Interviewer: A phenylalanine sits in a loop amid the largely helical site on our target, a bacterial PadR N-terminal domain-containing transcription regulator. Facing it is a 75-residue minibinder.

Target: MRFSKEMLKGSAEIIVLKILADENENYGYELIKAIRAQSNDIFHLQEGTLYPLLYRLEKKKYITSTVKKAASGKDRRYYSLTSVGKKILAQGEKEIQAFARGLKNVFHFSL

Starting binder: NLSDEEMSPESREALEILMAIIRSFRRKIKKAKKKGDKEAVEELKELRNLVIFAAMVVGARAEVKEFLKELEAEE

Here is the predicted structure of the unmutated complex.
């Protein structure tokens, strides 16, 4: 069985919301680093993958962004979670909880 | 009142299940590698990675990170 790119994109979207919930705000390069660190270097999102994902999340109003000057003088776009985004994250958590319980019932895994 | 590292009982239960599944995939991947079945290895890794994504959503960040470190060290 092979999983589609849409499943991986959906999972990556929720992970970004989770990181922003924990860190209040972040910019794209730091999000890539956070995902790599949290996954013990398993997931390497490239900028070409991450920025379209951030664009979709902002268009859905799950996140918002502000451009700020960094200490280097370069502009950086900082993203943060909206109240709608917090609700979507909570719903995603509930869906995963139900999925895990479903797998336990089918495969009889011990806790 | 709640710390950033706290998980609900529902998330705790889910994380324990997901971690068990990830360990099962690791064993299957080792077996497939020993047989030289490259197609099975890639398919099993894709399934494992989806479960890892799920664990990263419901689990406390520090706990999931430590689990994945321990999993790699056991290989």
């Amino acid at each position: 069985m092979r999983f589609s790119k849409e499943m991986l994109k959906g999972s990556a979207e929720i992970i970004v919301l989770k990181i922003l919930a924990d860190e209040n705000e972040n910019y794209g390069y730091e999000l890539i680093k956070a995902i790599r660190a949290q996954s013990n270097d398993i997931f390497h999102l490239q900028e070409g993958t991450l920025y379209p994902l951030l664009y979709r999340l902002e268009k859905k109003k799950y996140i918002t962004s502000t451009v700020k000057k960094a200490a280097s003088g370069k502009d950086r776009r900082y993203y943060s979670l909206t109240s709608v985004g917090k609700k979507i994250l909570a719903q995603g958590e509930k869906e995963i909880q139900a999925f895990a319980r479903g797998l336990k019932n089918v495969f009889h895994f011990s806790l | 009142n709640l710390s950033d590292e706290e998980m609900s009982p529902e998330s705790r239960e889910a994380l324990e299940i997901l971690m068990a599944i990830i360990r099962s995939f690791r064993r299957k991947i080792k077996k497939a590698k020993k047989k030289g079945d490259k197609e099975a290895v890639e398919e099993l890794k894709e399934l494992r990675n989806l479960v890892i994504f799920a664990a990263m959503v419901v689990g406390a960040r520090a706990e999931v990170k430590e689990f994945l470190k321990e999993l790699e060290a056991e290989e």

Designer: Every structure and outcome here is a computed prediction, and none comes from an assay.

Interviewer: Would a K65F+K69D mutant lose grip on the target?

Designer: Yes, its predicted grip loosens sharply. Binder position 65 shifts from target Ala37 to Gln38, and position 69 loses a faint touch with target Asn40. Binder Met56 also leaves target Ile15. Neither swap can be blamed alone.

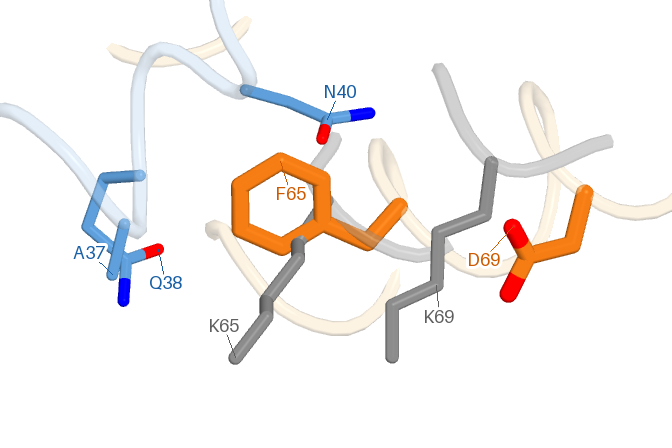
K65F+K69D near target Ala37, Gln38 and Asn40, with old side chains gray, new ones orange and target residues blue. Only one of the repeated predictions is pictured each time, with dashes for its possible hydrogen bonds; a bond that most other predictions lack is treated as absent in the text.

Interviewer: Would L68Y+E72Q compromise the binder's hold?

Designer: Yes, the modelled hold weakens. The tyrosine still lies against target Ser39, but the hydrogen bonds that binder Leu68 and Glu72 make to target Asn40 both disappear, which may explain the loss.

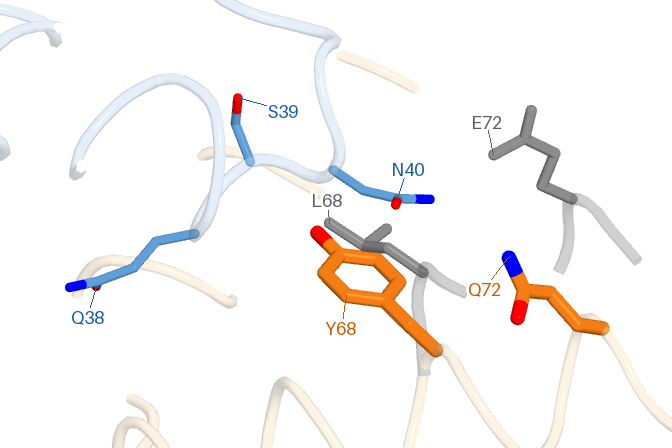
L68Y+E72Q beside target Gln38, Ser39 and Asn40.

Interviewer: Should E16M be avoided?

Designer: Not necessarily; it is predicted to be about neutral. Binder Glu16 only grazes target Leu111, and methionine finds no lasting partner, suggesting a peripheral position. The parent sequence, our best so far, stays unchanged.

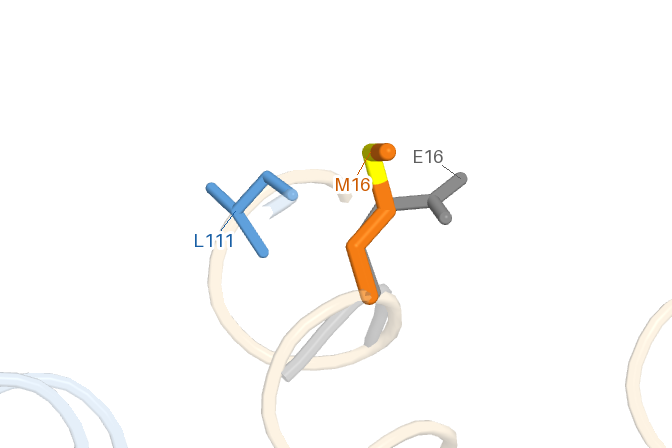
E16M near target Leu111.

Interviewer: Which binds more strongly, I17W or the parent sequence?

Designer: The parent sequence, by a wide predicted margin. Binder Ile17 nestles against target Ala100 and Lys104, whereas the mutant has no reliable placement. Tryptophan is probably too bulky for this close approach of helices.

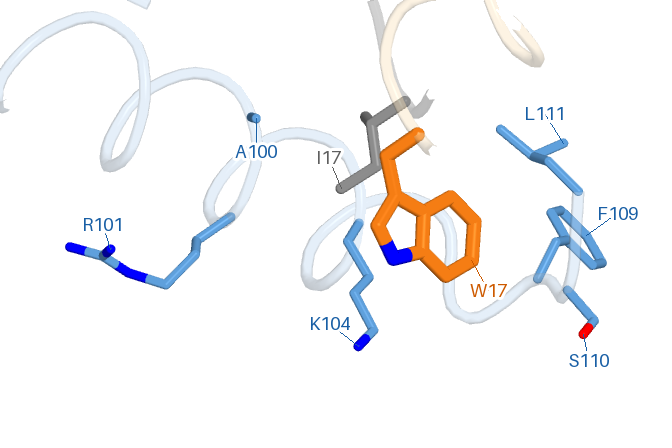
I17W with target Ala100, Arg101 and Lys104.

Interviewer: True or false: N49W binds less well than the parent sequence.

Designer: True, as modelled. Binder position 49 trades the target's loop phenylalanine, Phe43, for Ser39 and Ile42, and binder Ile52 loses Phe43 too. The large ring may disturb packing around that loop.

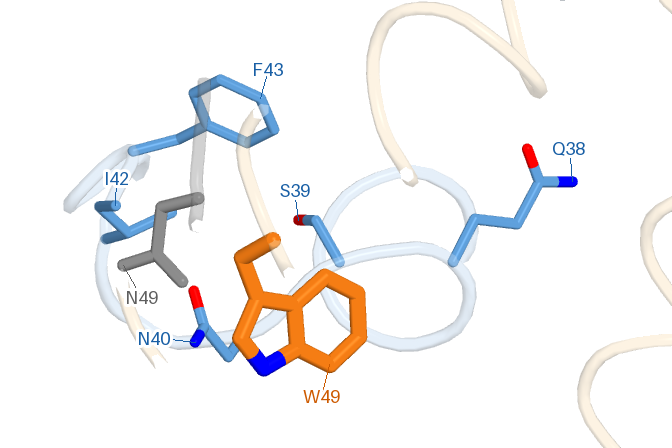
N49W beside target Ser39, Ile42 and Phe43.

Interviewer: If V57G were made, would it lose grip?

Designer: Yes, its grip is expected to loosen. Binder Val57 rests on target Ile14, Glu93 and Ile96, with a backbone hydrogen bond to Lys18. Glycine only skims them, presumably leaving a gap and making the second helix less stable.

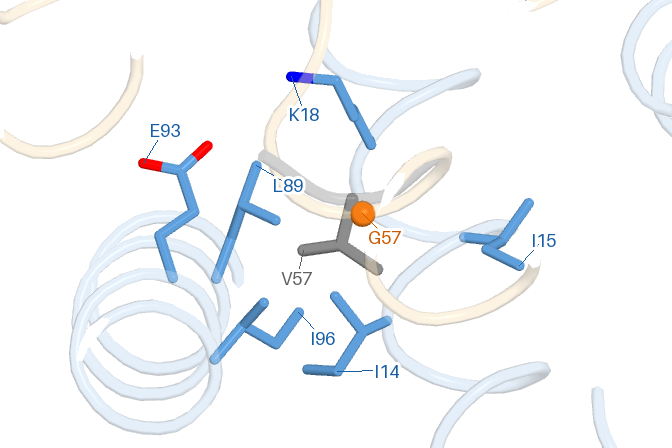
V57G among target Ile14, Lys18, Glu93 and Ile96.

Interviewer: Is E13R likely to compromise the hold?

Designer: Yes, the computed hold is weaker. Binder Glu13 forms a salt bridge with target Lys104, while arginine makes no stable contact. A positive charge probably suits this basic patch poorly.

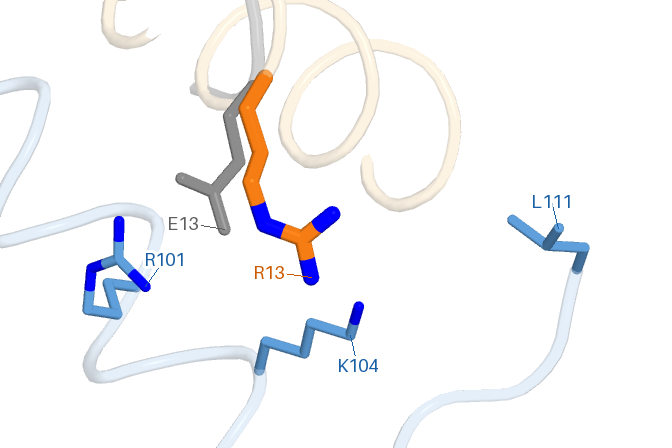
E13R near target Arg101 and Lys104.

Interviewer: Should we avoid I17S+N49E?

Designer: Yes, predicted binding drops steeply, and no dependable bound arrangement emerges. Serine may forfeit the packing against target Ala100 and Lys104, while glutamate brings charge beside target Phe43. Their effects can't be separated.

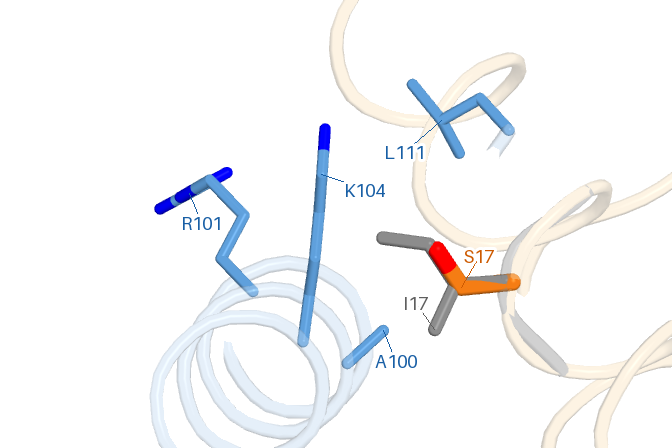
I17S, overlaid on the parent sequence's pose, near target Ala100 and Lys104.

Interviewer: How does I17L rank against the parent sequence?

Designer: The parent sequence is predicted to bind more strongly. Leucine keeps the contacts with target Ala100 and Lys104, although binder Phe53 loses target Leu8. The local contacts don't explain this; isoleucine's branching may simply fit better.

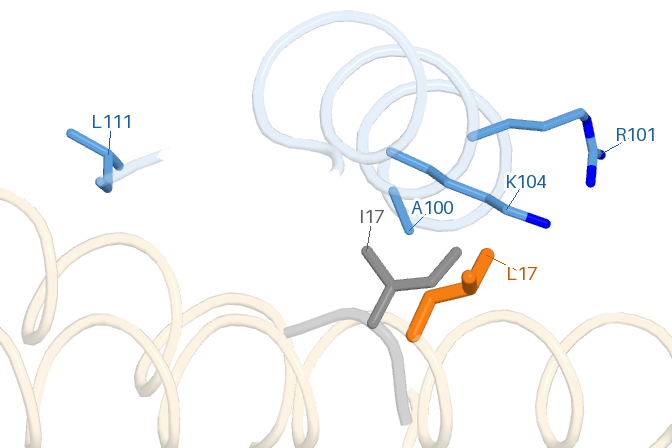
I17L against target Ala100 and Lys104.

Interviewer: True or false: F53S+G59W weakens binding.

Designer: True, and greatly, in the prediction. Binder Phe53 touches target Leu8, Ser11, Ile15 and Phe43, and binder Gly59 has a backbone hydrogen bond to target Lys18. The mutant's placement is uncertain. Lost packing or strain in the binder's glycine loop could be responsible.

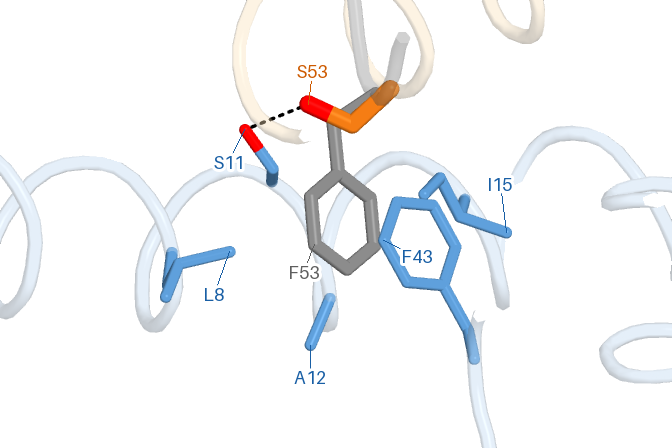
F53S among target Leu8, Ser11, Ile15 and Phe43.

Interviewer: Would an E13V+L50M mutant lose grip?

Designer: Yes, the modelled grip loosens. Valine cannot keep the salt bridge to target Lys104. Binder Leu50 reaches target Phe3, Met7 and Leu8, but methionine retains only Phe3. Either loss could matter.

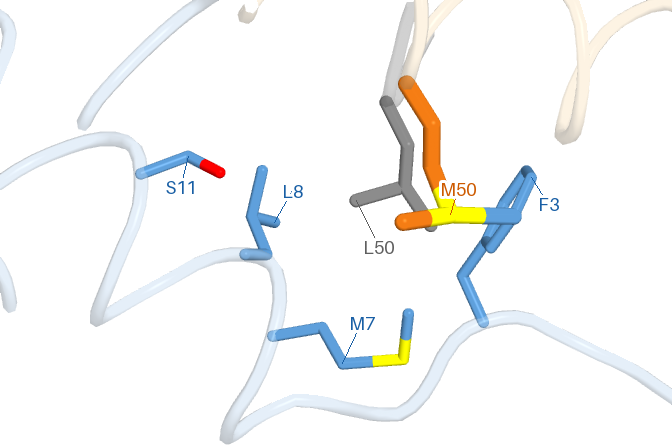
L50M near target Phe3, Met7 and Leu8.

Interviewer: Would M56G+K65H compromise the hold?

Designer: Yes, severely by prediction, leaving no trustworthy complex. Binder Met56 spans target Ile15, Gln38, Ser39 and Phe43, so glycine probably hollows out that patch. Replacing binder Lys65, which meets target Ala37, may contribute.

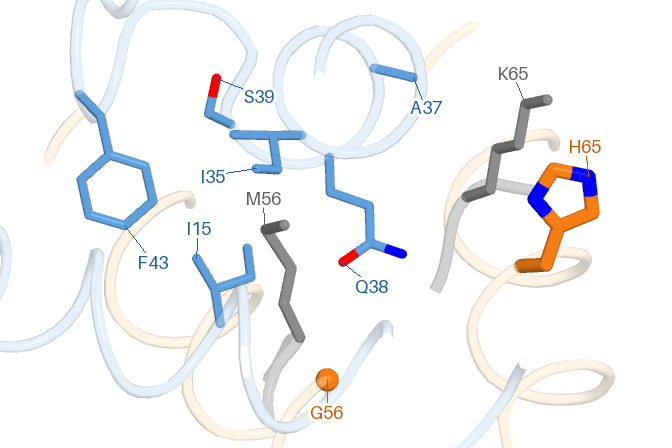
M56G+K65H with target Ile15, Ala37, Gln38, Ser39 and Phe43.

Interviewer: Is I17A+V57W one to avoid?

Designer: Yes, computed binding falls a long way, with no clear docking position. Alanine may underfill the space by target Ala100 and Lys104, while tryptophan may crowd target Ile14 and Ile96.

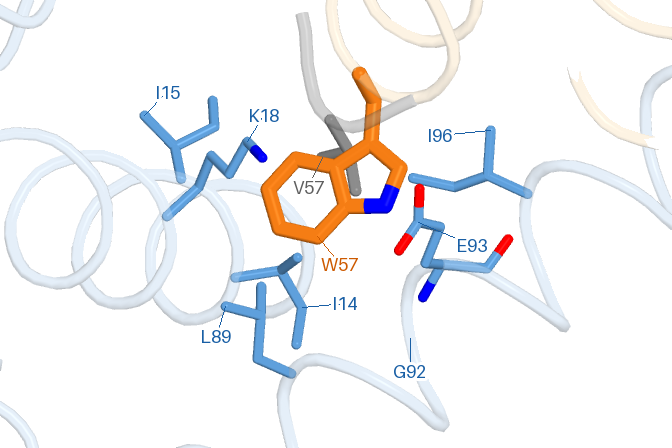
V57W among target Ile14, Lys18, Glu93 and Ile96.

Interviewer: Which is stronger, E13V+M56Q or the parent sequence?

Designer: The parent sequence is predicted to be far stronger. The mutant can't be placed with confidence. It removes the charge facing target Lys104 and puts a polar amide by target Ile15 and Phe43, both plausibly costly.

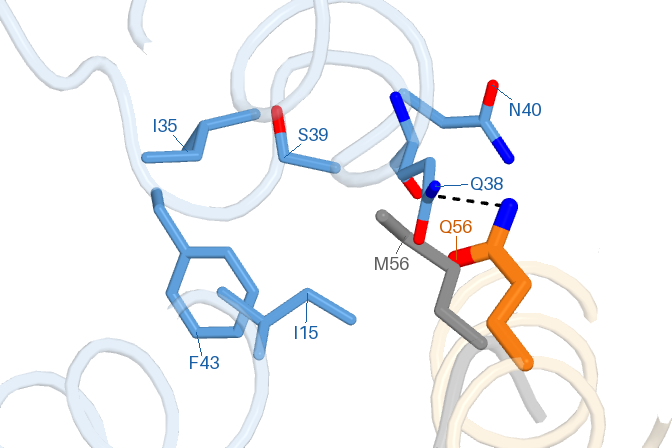
M56Q beside target Ile15, Gln38, Ser39 and Phe43.

Interviewer: True or false: S11N+L50F binds less well than the parent sequence.

Designer: False; it is predicted to bind better and becomes the parent sequence. Binder Asn11 keeps serine's hydrogen bond to target Gln97. Binder Phe50 retains target Phe3 and Met7 and trades Leu8 for Phe99. Binder Leu18 and Ile21 gain target Phe99 and Phe107 respectively, though packing on target Glu93 is lost. Added aromatic packing may help, but neither swap appears alone.

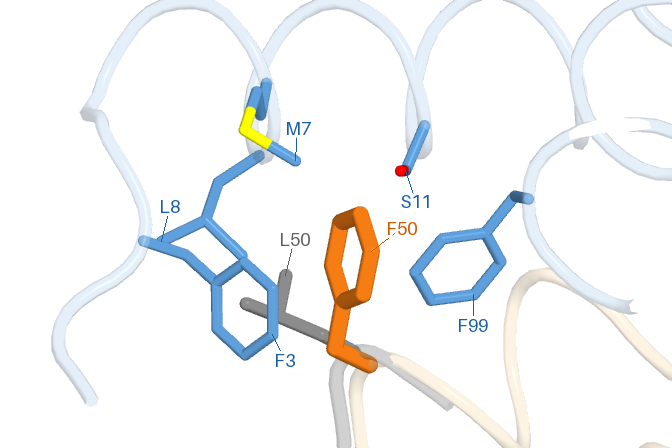
L50F with target Phe3, Met7, Leu8 and Phe99.

Interviewer: Would adding A14E+I17W loosen the grip?

Designer: Yes, the predicted grip is far weaker, with no convincing bound position. Binder Ala14 sits against target Gln97, and binder Ile17 against target Ala100 and Lys104. Both replacements may crowd that helix, and I17W alone already fares badly.

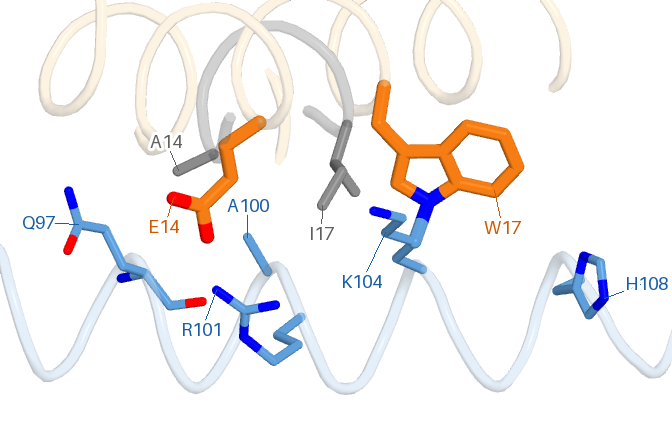
A14E+I17W along target Gln97, Ala100 and Lys104.

Interviewer: Might F53E+L68N compromise the hold?

Designer: Yes, the computed hold weakens greatly. Binder Glu53 still touches target Ile15 and Phe43 and now hydrogen-bonds to Ser11, which may not repay burying a charge. Binder Asn68 gives up leucine's packing on target Ser39 and backbone bond to Asn40, instead touching Asn40 and bonding to Gln38's backbone. Either swap could hurt.

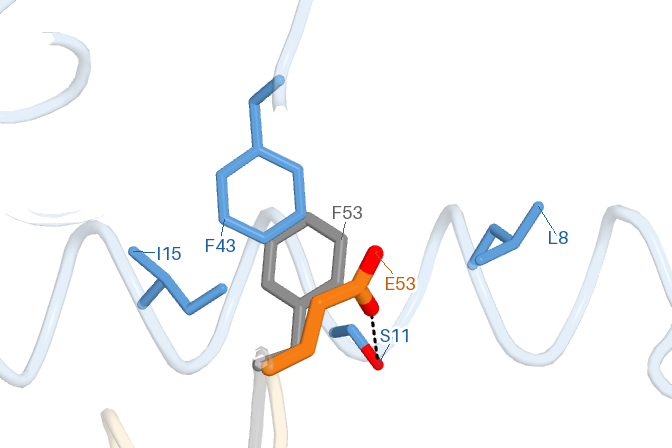
F53E beside target Ser11, Ile15 and Phe43.

Interviewer: Should F53A be avoided?

Designer: No, it boosts predicted binding and is kept. Binder Ala53 lets go of target Ser11 and Ile15 but still touches Phe43, while binder Val58 regains target Glu93. The contacts don't fully explain the gain. Perhaps a small, nonpolar, helix-friendly residue settles in more easily.

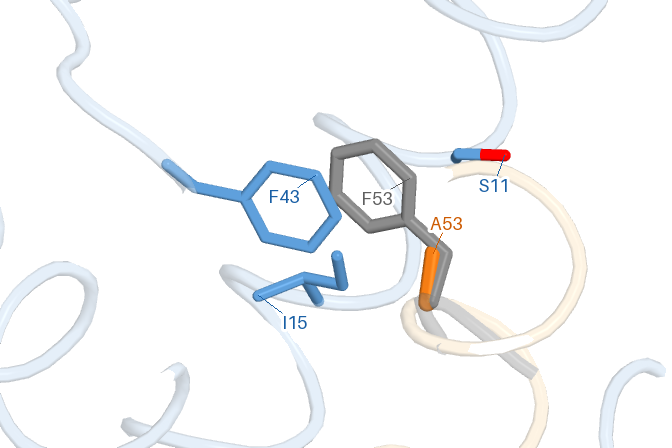
F53A near target Ser11, Ile15 and Phe43.

Interviewer: Which design is best overall?

Designer: The one carrying S11N+L50F+F53A. It is predicted to bind far better than the start, with a confidently modelled interface.

Final binder: NLSDEEMSPENREALEILMAIIRSFRRKIKKAKKKGDKEAVEELKELRNFVIAAAMVVGARAEVKEFLKELEAEE

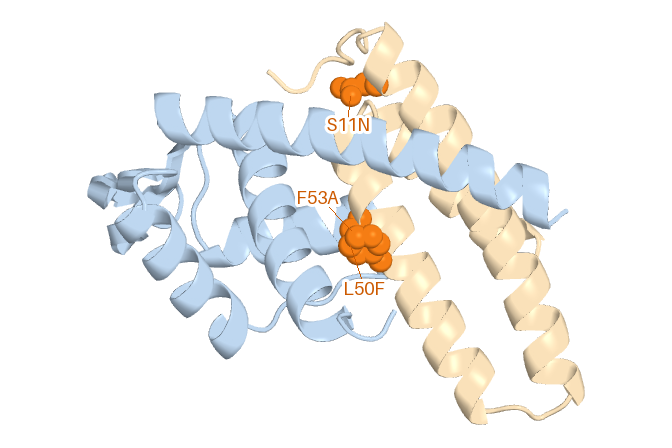
The whole final complex, with the target pale blue, the binder pale orange and the S11N+L50F+F53A side chains as orange spheres.

Interviewer: So what does this target want from a binder?

Designer: The predictions favor a nonpolar face of carefully sized side chains. On the binder's first helix, that means isoleucine at 17 against target Ala100 and Lys104. On the second, it means alanine at 53 by target Phe43 and valine at 57 against target Ile14 and Ile96. Paired swaps also point, less firmly, to binder Phe50 by target Met7 and Phe99, and binder Met56 by target Phe43.

Around that face, they favor polar partners: binder Glu13 for the target's Arg101 and Lys104 patch, and hydrogen bonds from binder Leu68's backbone and Glu72 to target Asn40. The final model also pairs binder Asn11 with target Gln97, and binder Arg61, never swapped, with target Asp22 and Glu23.

They disfavor tryptophan at binder positions 17 and 49, even leucine at 17, glycine at 57 and arginine at 13. Polar residues at 53 and 56 also look risky, though that evidence comes only from double swaps.